Target, the tail terminator: MSARHFIYGSMVEDSELLELVGELNPRIFAKKTMTSSKEIHPFIVYKLGNETLEVANEEWEASRQFFQIWVHDYHDSDTGDYETIDKVIERLRKIFYLKNSKEEGVWITNWVETSQDLNDDTLNTLFKYVRFQLIRRAQ

Starting nanobody binder: DVQLQASGGGSVQAGGSLRLSCVASQNNIFSKTAGWYRQVPGSQRERVALISGDRLKYAGSVEGRFTISRDNAKNSIYLQMNNLKPEDSAVYYCRAVRGLIYWGQGTQVTVSS

In silico complex, binder last:
Amino acid sequence: MSARHFIYGSMVEDSELLELVGELNPRIFAKKTMTSSKEIHPFIVYKLGNETLEVANEEWEASRQFFQIWVHDYHDSDTGDYETIDKVIERLRKIFYLKNSKEEGVWITNWVETSQDLNDDTLNTLFKYVRFQLIRRAQ
Amino acid sequence: DVQLQASGGGSVQAGGSLRLSCVASQNNIFSKTAGWYRQVPGSQRERVALISGDRLKYAGSVEGRFTISRDNAKNSIYLQMNNLKPEDSAVYYCRAVRGLIYWGQGTQVTVSS
């Protein structure tokens, strides 16, 4: 399994996250290609960064890769509400708190940073992002 | 290429019991998160029961009456439905989450009063 499948799988396997972003059809996307919103609950976009060598020896290699998760919510400009976004980010930090998977070769995940309050004028959303790193055994 | 096959549905009178089964075509599909969902025509599909690791969750309307279980050796999950009520009538779908989300084709449960 790839790092992408590990990240997505970790999110959709968490029932509390799905209650926030859609139980039946989770609004968790690998790219920002959303249509105009009629949805009332937040959505997630995630992307992987560069994979770089962390450590190598004659028997194995380990890589480091950052990944970033954006949490958007459609909201009228009159009320501005980051509370739901913050709940999603809090849940994401729990999902990826020192997470490992021997099956996917992931040794650990670490929180790196959480953004300030942001907005996207093109999507008409409020958003924040959270960045993690993962260390995994390379092939 | 992963297939989930649900079975065990049928017609039963209120107060009766049914046991649903779902078998996956590949090993370890139910090893992480799996569940049962149901859908009445014209409504959204809803979660009935979930098993994730050692955690079990049930919809409030079925708690105490339904039991989800898993048998990894048989690559199967089950839903024991006791004390059935007419409002339990629906198509029941199994779901597995293992890196991806996989759905079964559904099995009809009909409860008459």

Every structure and outcome here came from a computational model, and nothing was measured in a lab.

## Design 1: G99S

G99S left the nanobody about as likely to bind, by the model. In the binder's CDR3 loop, G99 had only brushed the target's H5, Y8, G9 and E13. Serine formed a backbone hydrogen bond to E13, but the binder's K32 lost its salt bridge with target E104, and binder T33 stopped resting against E13. These changes may have cancelled out. The starting design remained the incumbent, the best so far and the base for the next mutation.

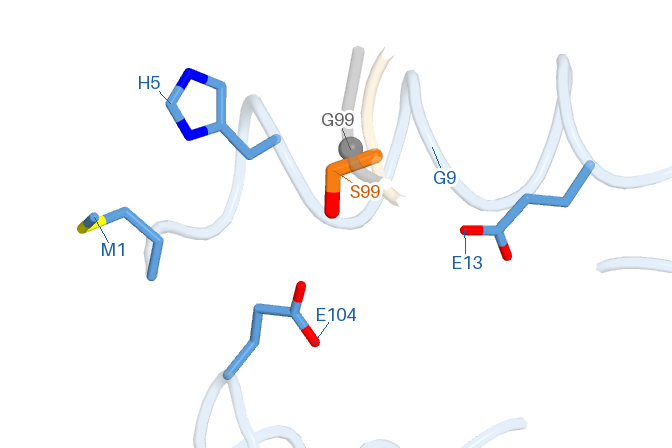
G99S with target M1, H5, G9, E13 and E104, showing the old side chain in gray, the new in orange and target residues in blue. Each close-up shows one of several predicted models, with close polar atoms joined by dashes; the description keeps to bonds found in a majority of the models.

## Design 2: G99D

G99D was predicted to destabilize the complex severely. The model could not place this binder reliably, so the cause is an inference: aspartate probably brought unwelcome bulk and negative charge close to the target helix bearing E13.

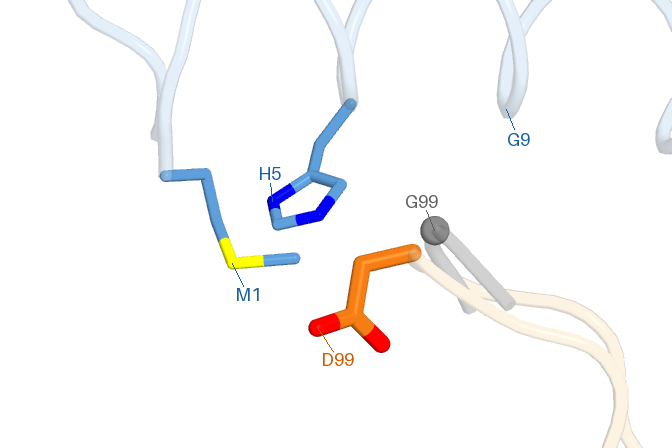
G99D overlaid on the incumbent's pose, with target M1, H5 and G9.

## Design 3: G99T

With G99T, the model found binding less likely, and again offered no dependable structure. Threonine is serine plus a methyl group branching near the backbone, which suggests that this CDR3 position had little room to spare.

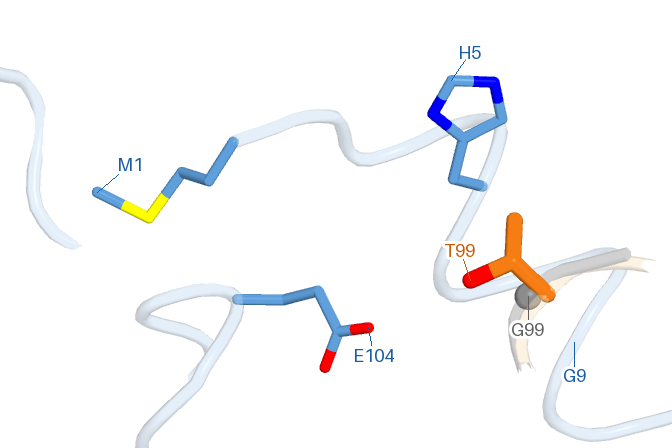
G99T with target M1, H5, G9 and E104.

## Design 4: L50Y/S52N

The CDR2 pair L50Y/S52N was predicted to destabilize the complex. In the incumbent, L50 had grazed target S15, and S52 had grazed target E13. Both replacements were larger and may have crowded the interface, but the binder's placement was uncertain and neither mutation could be blamed alone.

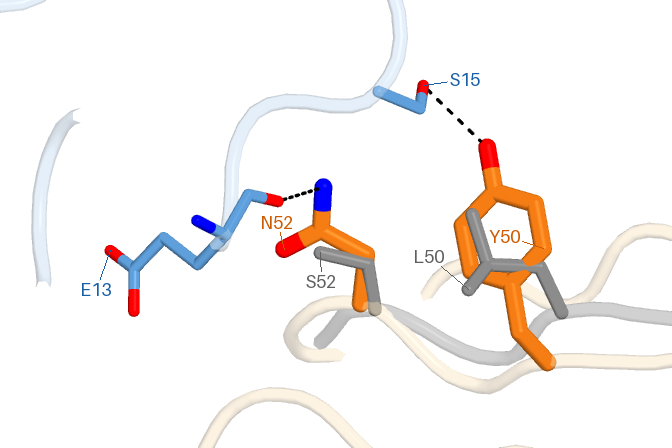
L50Y/S52N with target E13 and S15.

## Design 5: S52D/L100F

S52D/L100F was predicted to stabilize the complex, and became the incumbent. Where S52 had hardly reached the target, D52 lay against its S15 and formed a hydrogen bond, a natural pairing of carboxylate and serine. In CDR3, L100 had lacked a consistent partner, whereas the F100 ring packed against target H5.

Binder G99 also gained a backbone hydrogen bond to target E13, while binder K32 lost its salt bridge with target E104. Either mutation, or both, could have supplied the improvement.

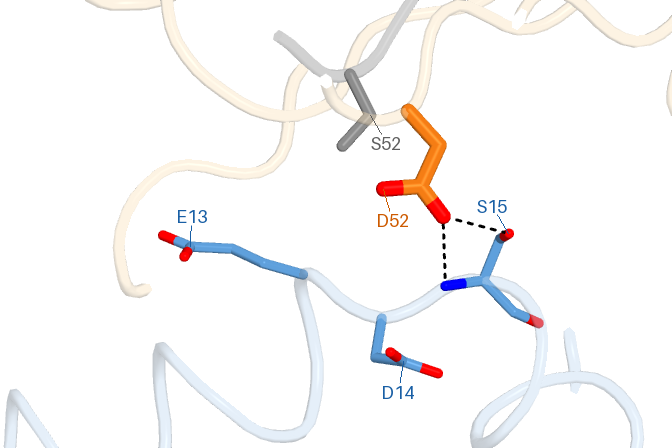
S52D with target E13, D14 and S15.

## Design 6: R95E

R95E made binding far less likely, by the model. At the base of CDR3, R95 had held target E23 through a salt bridge and a hydrogen bond to that residue's backbone. No trustworthy structure emerged for the variant, but reversing the charge plausibly turned attraction into repulsion.

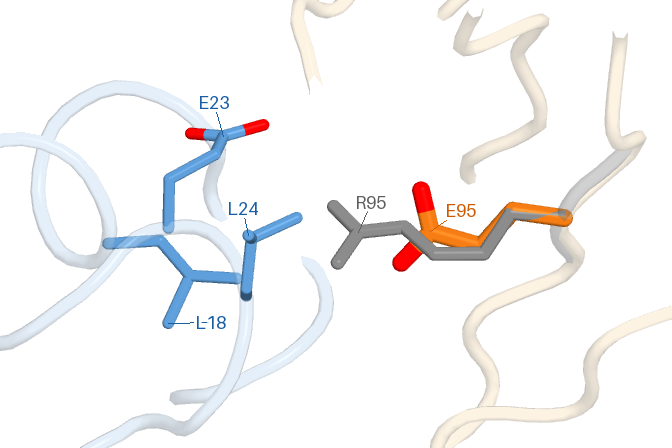
R95E overlaid on the incumbent's pose, with target L18, E23 and L24.

## Design 7: K32E/L50D

A large destabilization was predicted for K32E/L50D. In CDR1, K32 had leaned on target E13, while binder L50 lay near target S15. The new contacts could not be resolved. Two added carboxylates probably suited this surface poorly, since the target already presented E13, D14, E16 and E19.

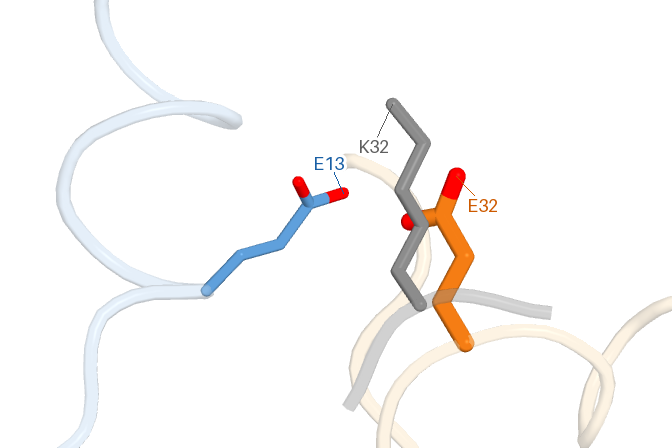
K32E with target E13.

## Design 8: R55S/R95F

R55S/R95F left the nanobody much less likely to bind, by the model. Both arginines had formed salt bridges, R55 in CDR2 with target E16 and R95 with target E23. Neither serine nor phenylalanine can supply that charge, a likely explanation, although the model settled on no reliable arrangement.

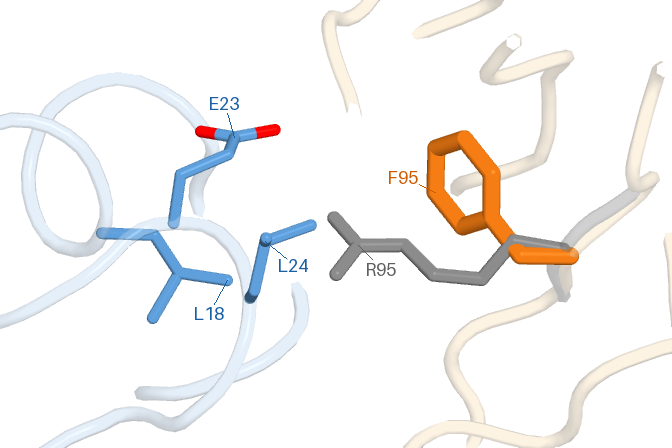
R95F overlaid on the incumbent's pose, with target L18, E23 and L24.

## Design 9: D52N

D52N was predicted to destabilize the complex greatly. Asparagine gave up the hydrogen bond and packing with target S15 and merely skimmed target E13. A new salt bridge from binder K32 to E13 did not compensate.

This single mutation showed that D52 mattered in the incumbent. Asparagine is nearly the same size, so the carboxylate's strength as a hydrogen bond acceptor probably made the difference. Even an acidic target can have a local site that suits an acid.

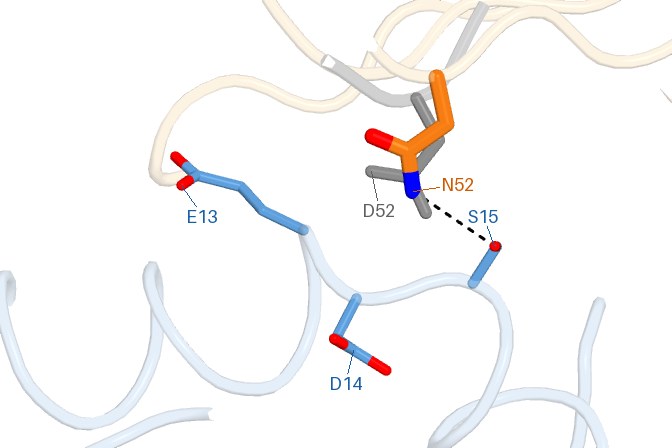
D52N with target E13, D14 and S15.

## Design 10: L50G/R95E

By the model, L50G/R95E was far less likely to bind. It removed the leucine beside target S15 and repeated the charge reversal opposite target E23, leaving the binder without a credible placement. R95E had been very damaging alone, so little could be learned about L50G.

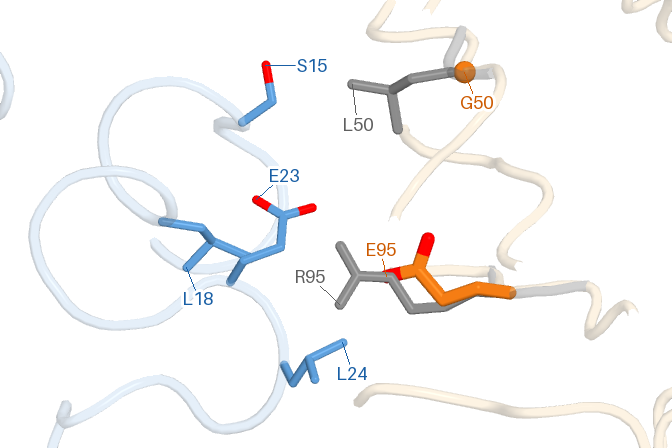
L50G/R95E overlaid on the incumbent's pose, with target S15, L18, E23 and L24.

## Design 11: K32N/T33K

The CDR1 mutations K32N/T33K were predicted to destabilize the complex. N32 kept the packing against target E13 and added a hydrogen bond to it. K33 retained threonine's bond to the E13 backbone, packed against that residue and hydrogen-bonded to target S15. However, R47 in the binder's framework lost its salt bridge with target E19. That loss may have outweighed the local gains.

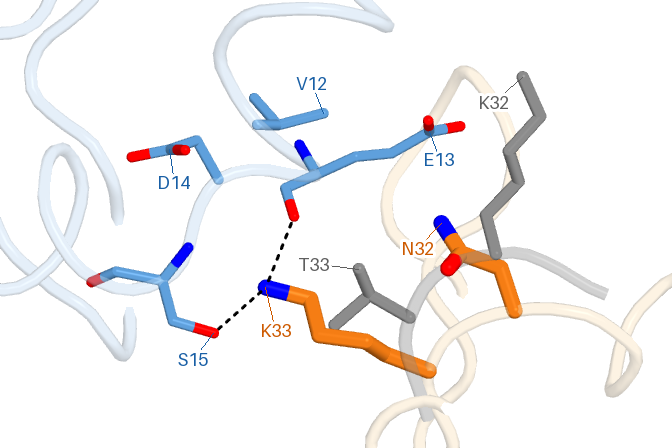
K32N/T33K with target V12, E13, D14 and S15.

## Design 12: R95I/V97M

R95I/V97M lowered the modelled likelihood of binding. I95 lost the arginine's hold on target E23 and found no lasting substitute. Further along CDR3, V97 had sat against target V12 and E13, whereas the longer methionine reached L18 instead. Binder R47 gained packing with target E19, and binder K57 a salt bridge with target E16, but these apparently fell short of replacing what was lost.

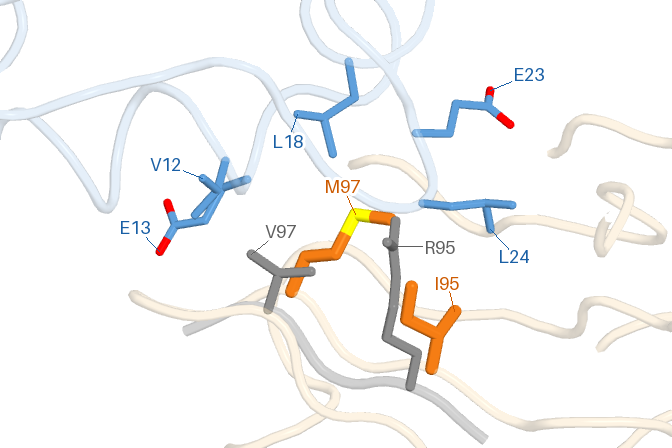
R95I/V97M with target V12, E13, L18, E23 and L24.

## Design 13: D52T

The model predicted that D52T would destabilize the complex. Like asparagine, threonine lost the hydrogen bond and packing with target S15 and only brushed E13, which again gained a salt bridge from binder K32. The penalty was smaller, but neither neutral polar side chain seemed able to stand in for the carboxylate.

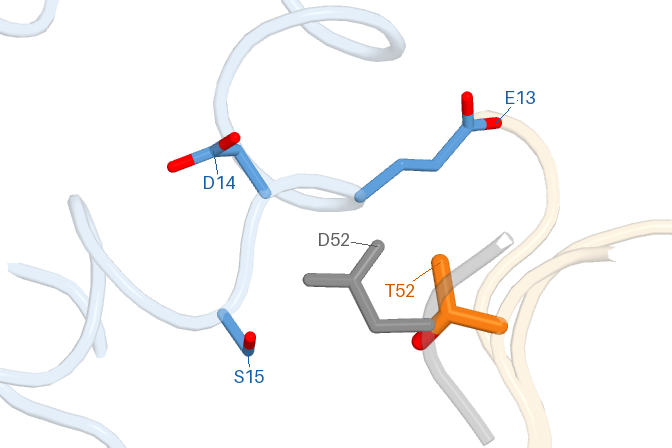
D52T with target E13, D14 and S15.

## Design 14: V97A

V97A was predicted to stabilize the complex greatly, and joined S52D/L100F in the incumbent. Valine had packed against target V12 and E13, while alanine touched them only lightly, so the contacts did not explain the gain. Perhaps the smaller side chain let CDR3 settle more comfortably against the helix. That would fit the poorer result with methionine, although that design also lacked R95.

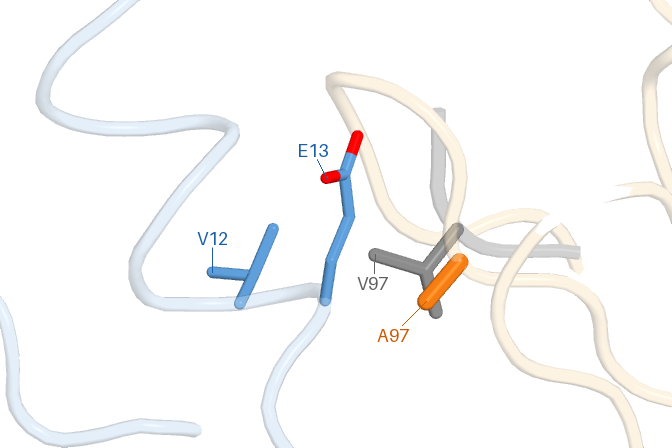
V97A with target V12 and E13.

## Design 15: G99L/I101V

G99L/I101V made the nanobody far less likely to bind, by the model. L99 kept the backbone hydrogen bond to target E13, added one to H5 and packed against G9 and E104. Binder R98 also gained a salt bridge with E13. Meanwhile, I101 in CDR3 had spanned target V12 and P26, and valine reached only V12.

The added contacts were thus a poor guide. Bulk at position 99, the lost P26 contact, or both could have been responsible.

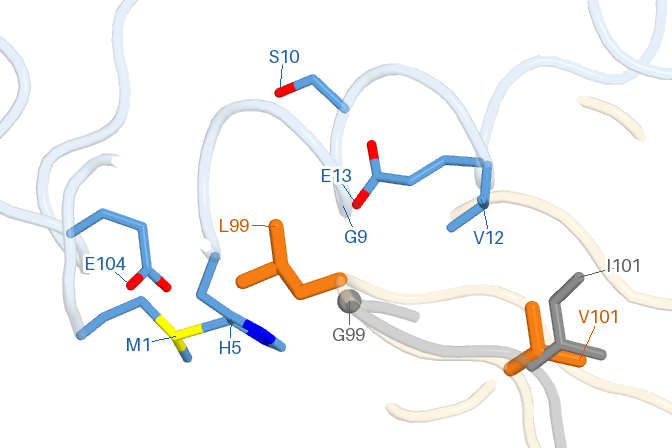
G99L/I101V with target M1, H5, G9, S10, V12, E13 and E104.

## Design 16: K57P/R95Q

For K57P/R95Q, the prediction was a strongly destabilized complex. In this incumbent, K57 in CDR2 had hydrogen-bonded to target S15 and formed a salt bridge with E19, while binder R95 bonded to the backbone of target E23. Neither replacement kept a stable contact, though binder R47 gained packing against E19. Losing both positive side chains probably hurt, and proline may also have strained the backbone.

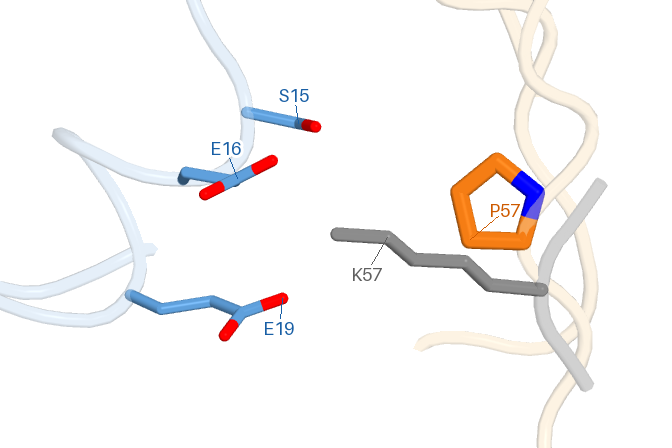
K57P with target S15, E16 and E19.

## Design 17: L50I/I101T

With L50I/I101T, modelled binding became much less likely. I50 grazed target S15 just as leucine had, but T101 lost target P26 and scarcely met V12. Binder Y37 also lost its packing with target L24, and binder R95 moved its hydrogen bond from the backbone of target E23 to that of V12. A smaller, polar residue on a hydrophobic patch seemed the likelier cause, though I101T was not tested alone.

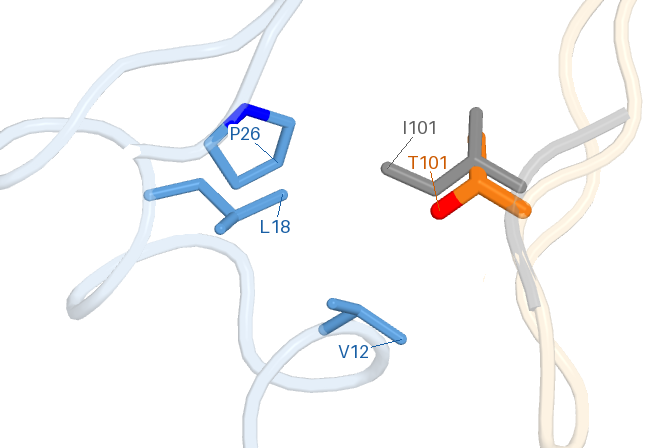
I101T with target V12, L18 and P26.

## Design 18: R95N

R95N was predicted to destabilize the complex. Asparagine lost the hydrogen bond to the backbone of target E23 and made no persistent contact, probably because it was too short. The cost was milder than that of R95E in an earlier incumbent, consistent with a neutral residue forfeiting attraction without adding repulsion.

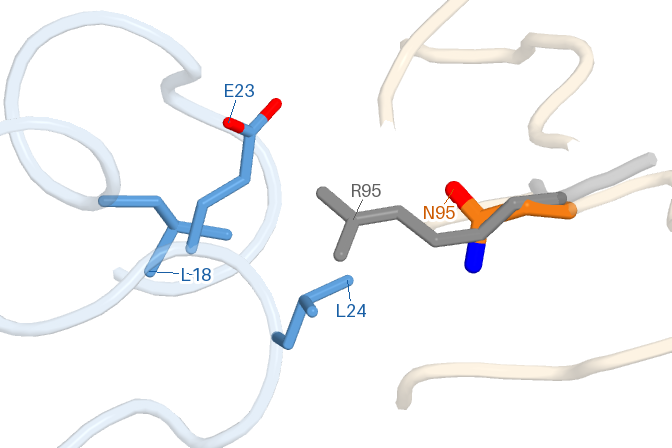
R95N with target L18, E23 and L24.

## What the predictions favored

The best design was design 14, carrying S52D/V97A/L100F. By the model, it was far more likely to bind than the starting nanobody, and its interface was predicted with confidence.

Final sequence: DVQLQASGGGSVQAGGSLRLSCVASQNNIFSKTAGWYRQVPGSQRERVALIDGDRLKYAGSVEGRFTISRDNAKNSIYLQMNNLKPEDSAVYYCRAARGFIYWGQGTQVTVSS

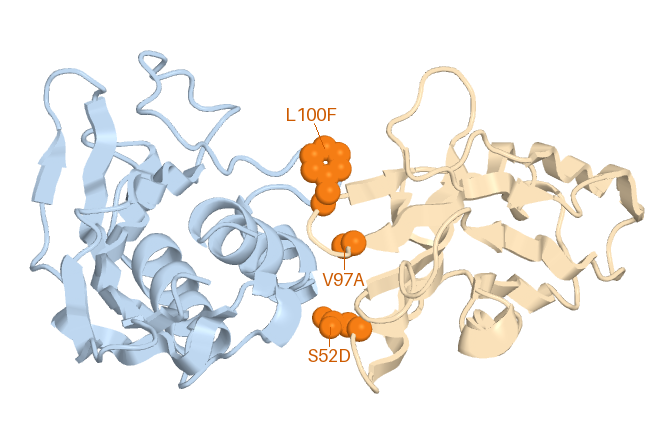
The whole final complex, with the target in pale blue, the binder in pale orange and side chains changed from the start as orange spheres.

The predictions favored long, positive binder side chains facing the target's glutamates: R47 with E19 and E23, R55 with E16, K57 with E19, R98 with E103, and R95 with the E23 backbone. Among these sat a preferred acid, binder D52, bonded to target S15. Binder T33 and G99 added hydrogen bonds to target E13, and binder Y37 to target E23.

Hydrophobic packing came from binder I101 on target V12 and P26, and from the framework's Y37, R45 and W103, which were never varied, around target L24. Small residues were favored beside the helix, with alanine at binder position 97 and glycine or serine at 99. F100 was carried forward, but its contribution was never isolated and its packing against target H5 was not among the final contacts.

The predictions argued against replacing R95 or D52 and against putting acidic or branched residues at position 99. Less directly, the paired mutations also discouraged shrinking I101 or removing positive charges opposite the target's glutamates.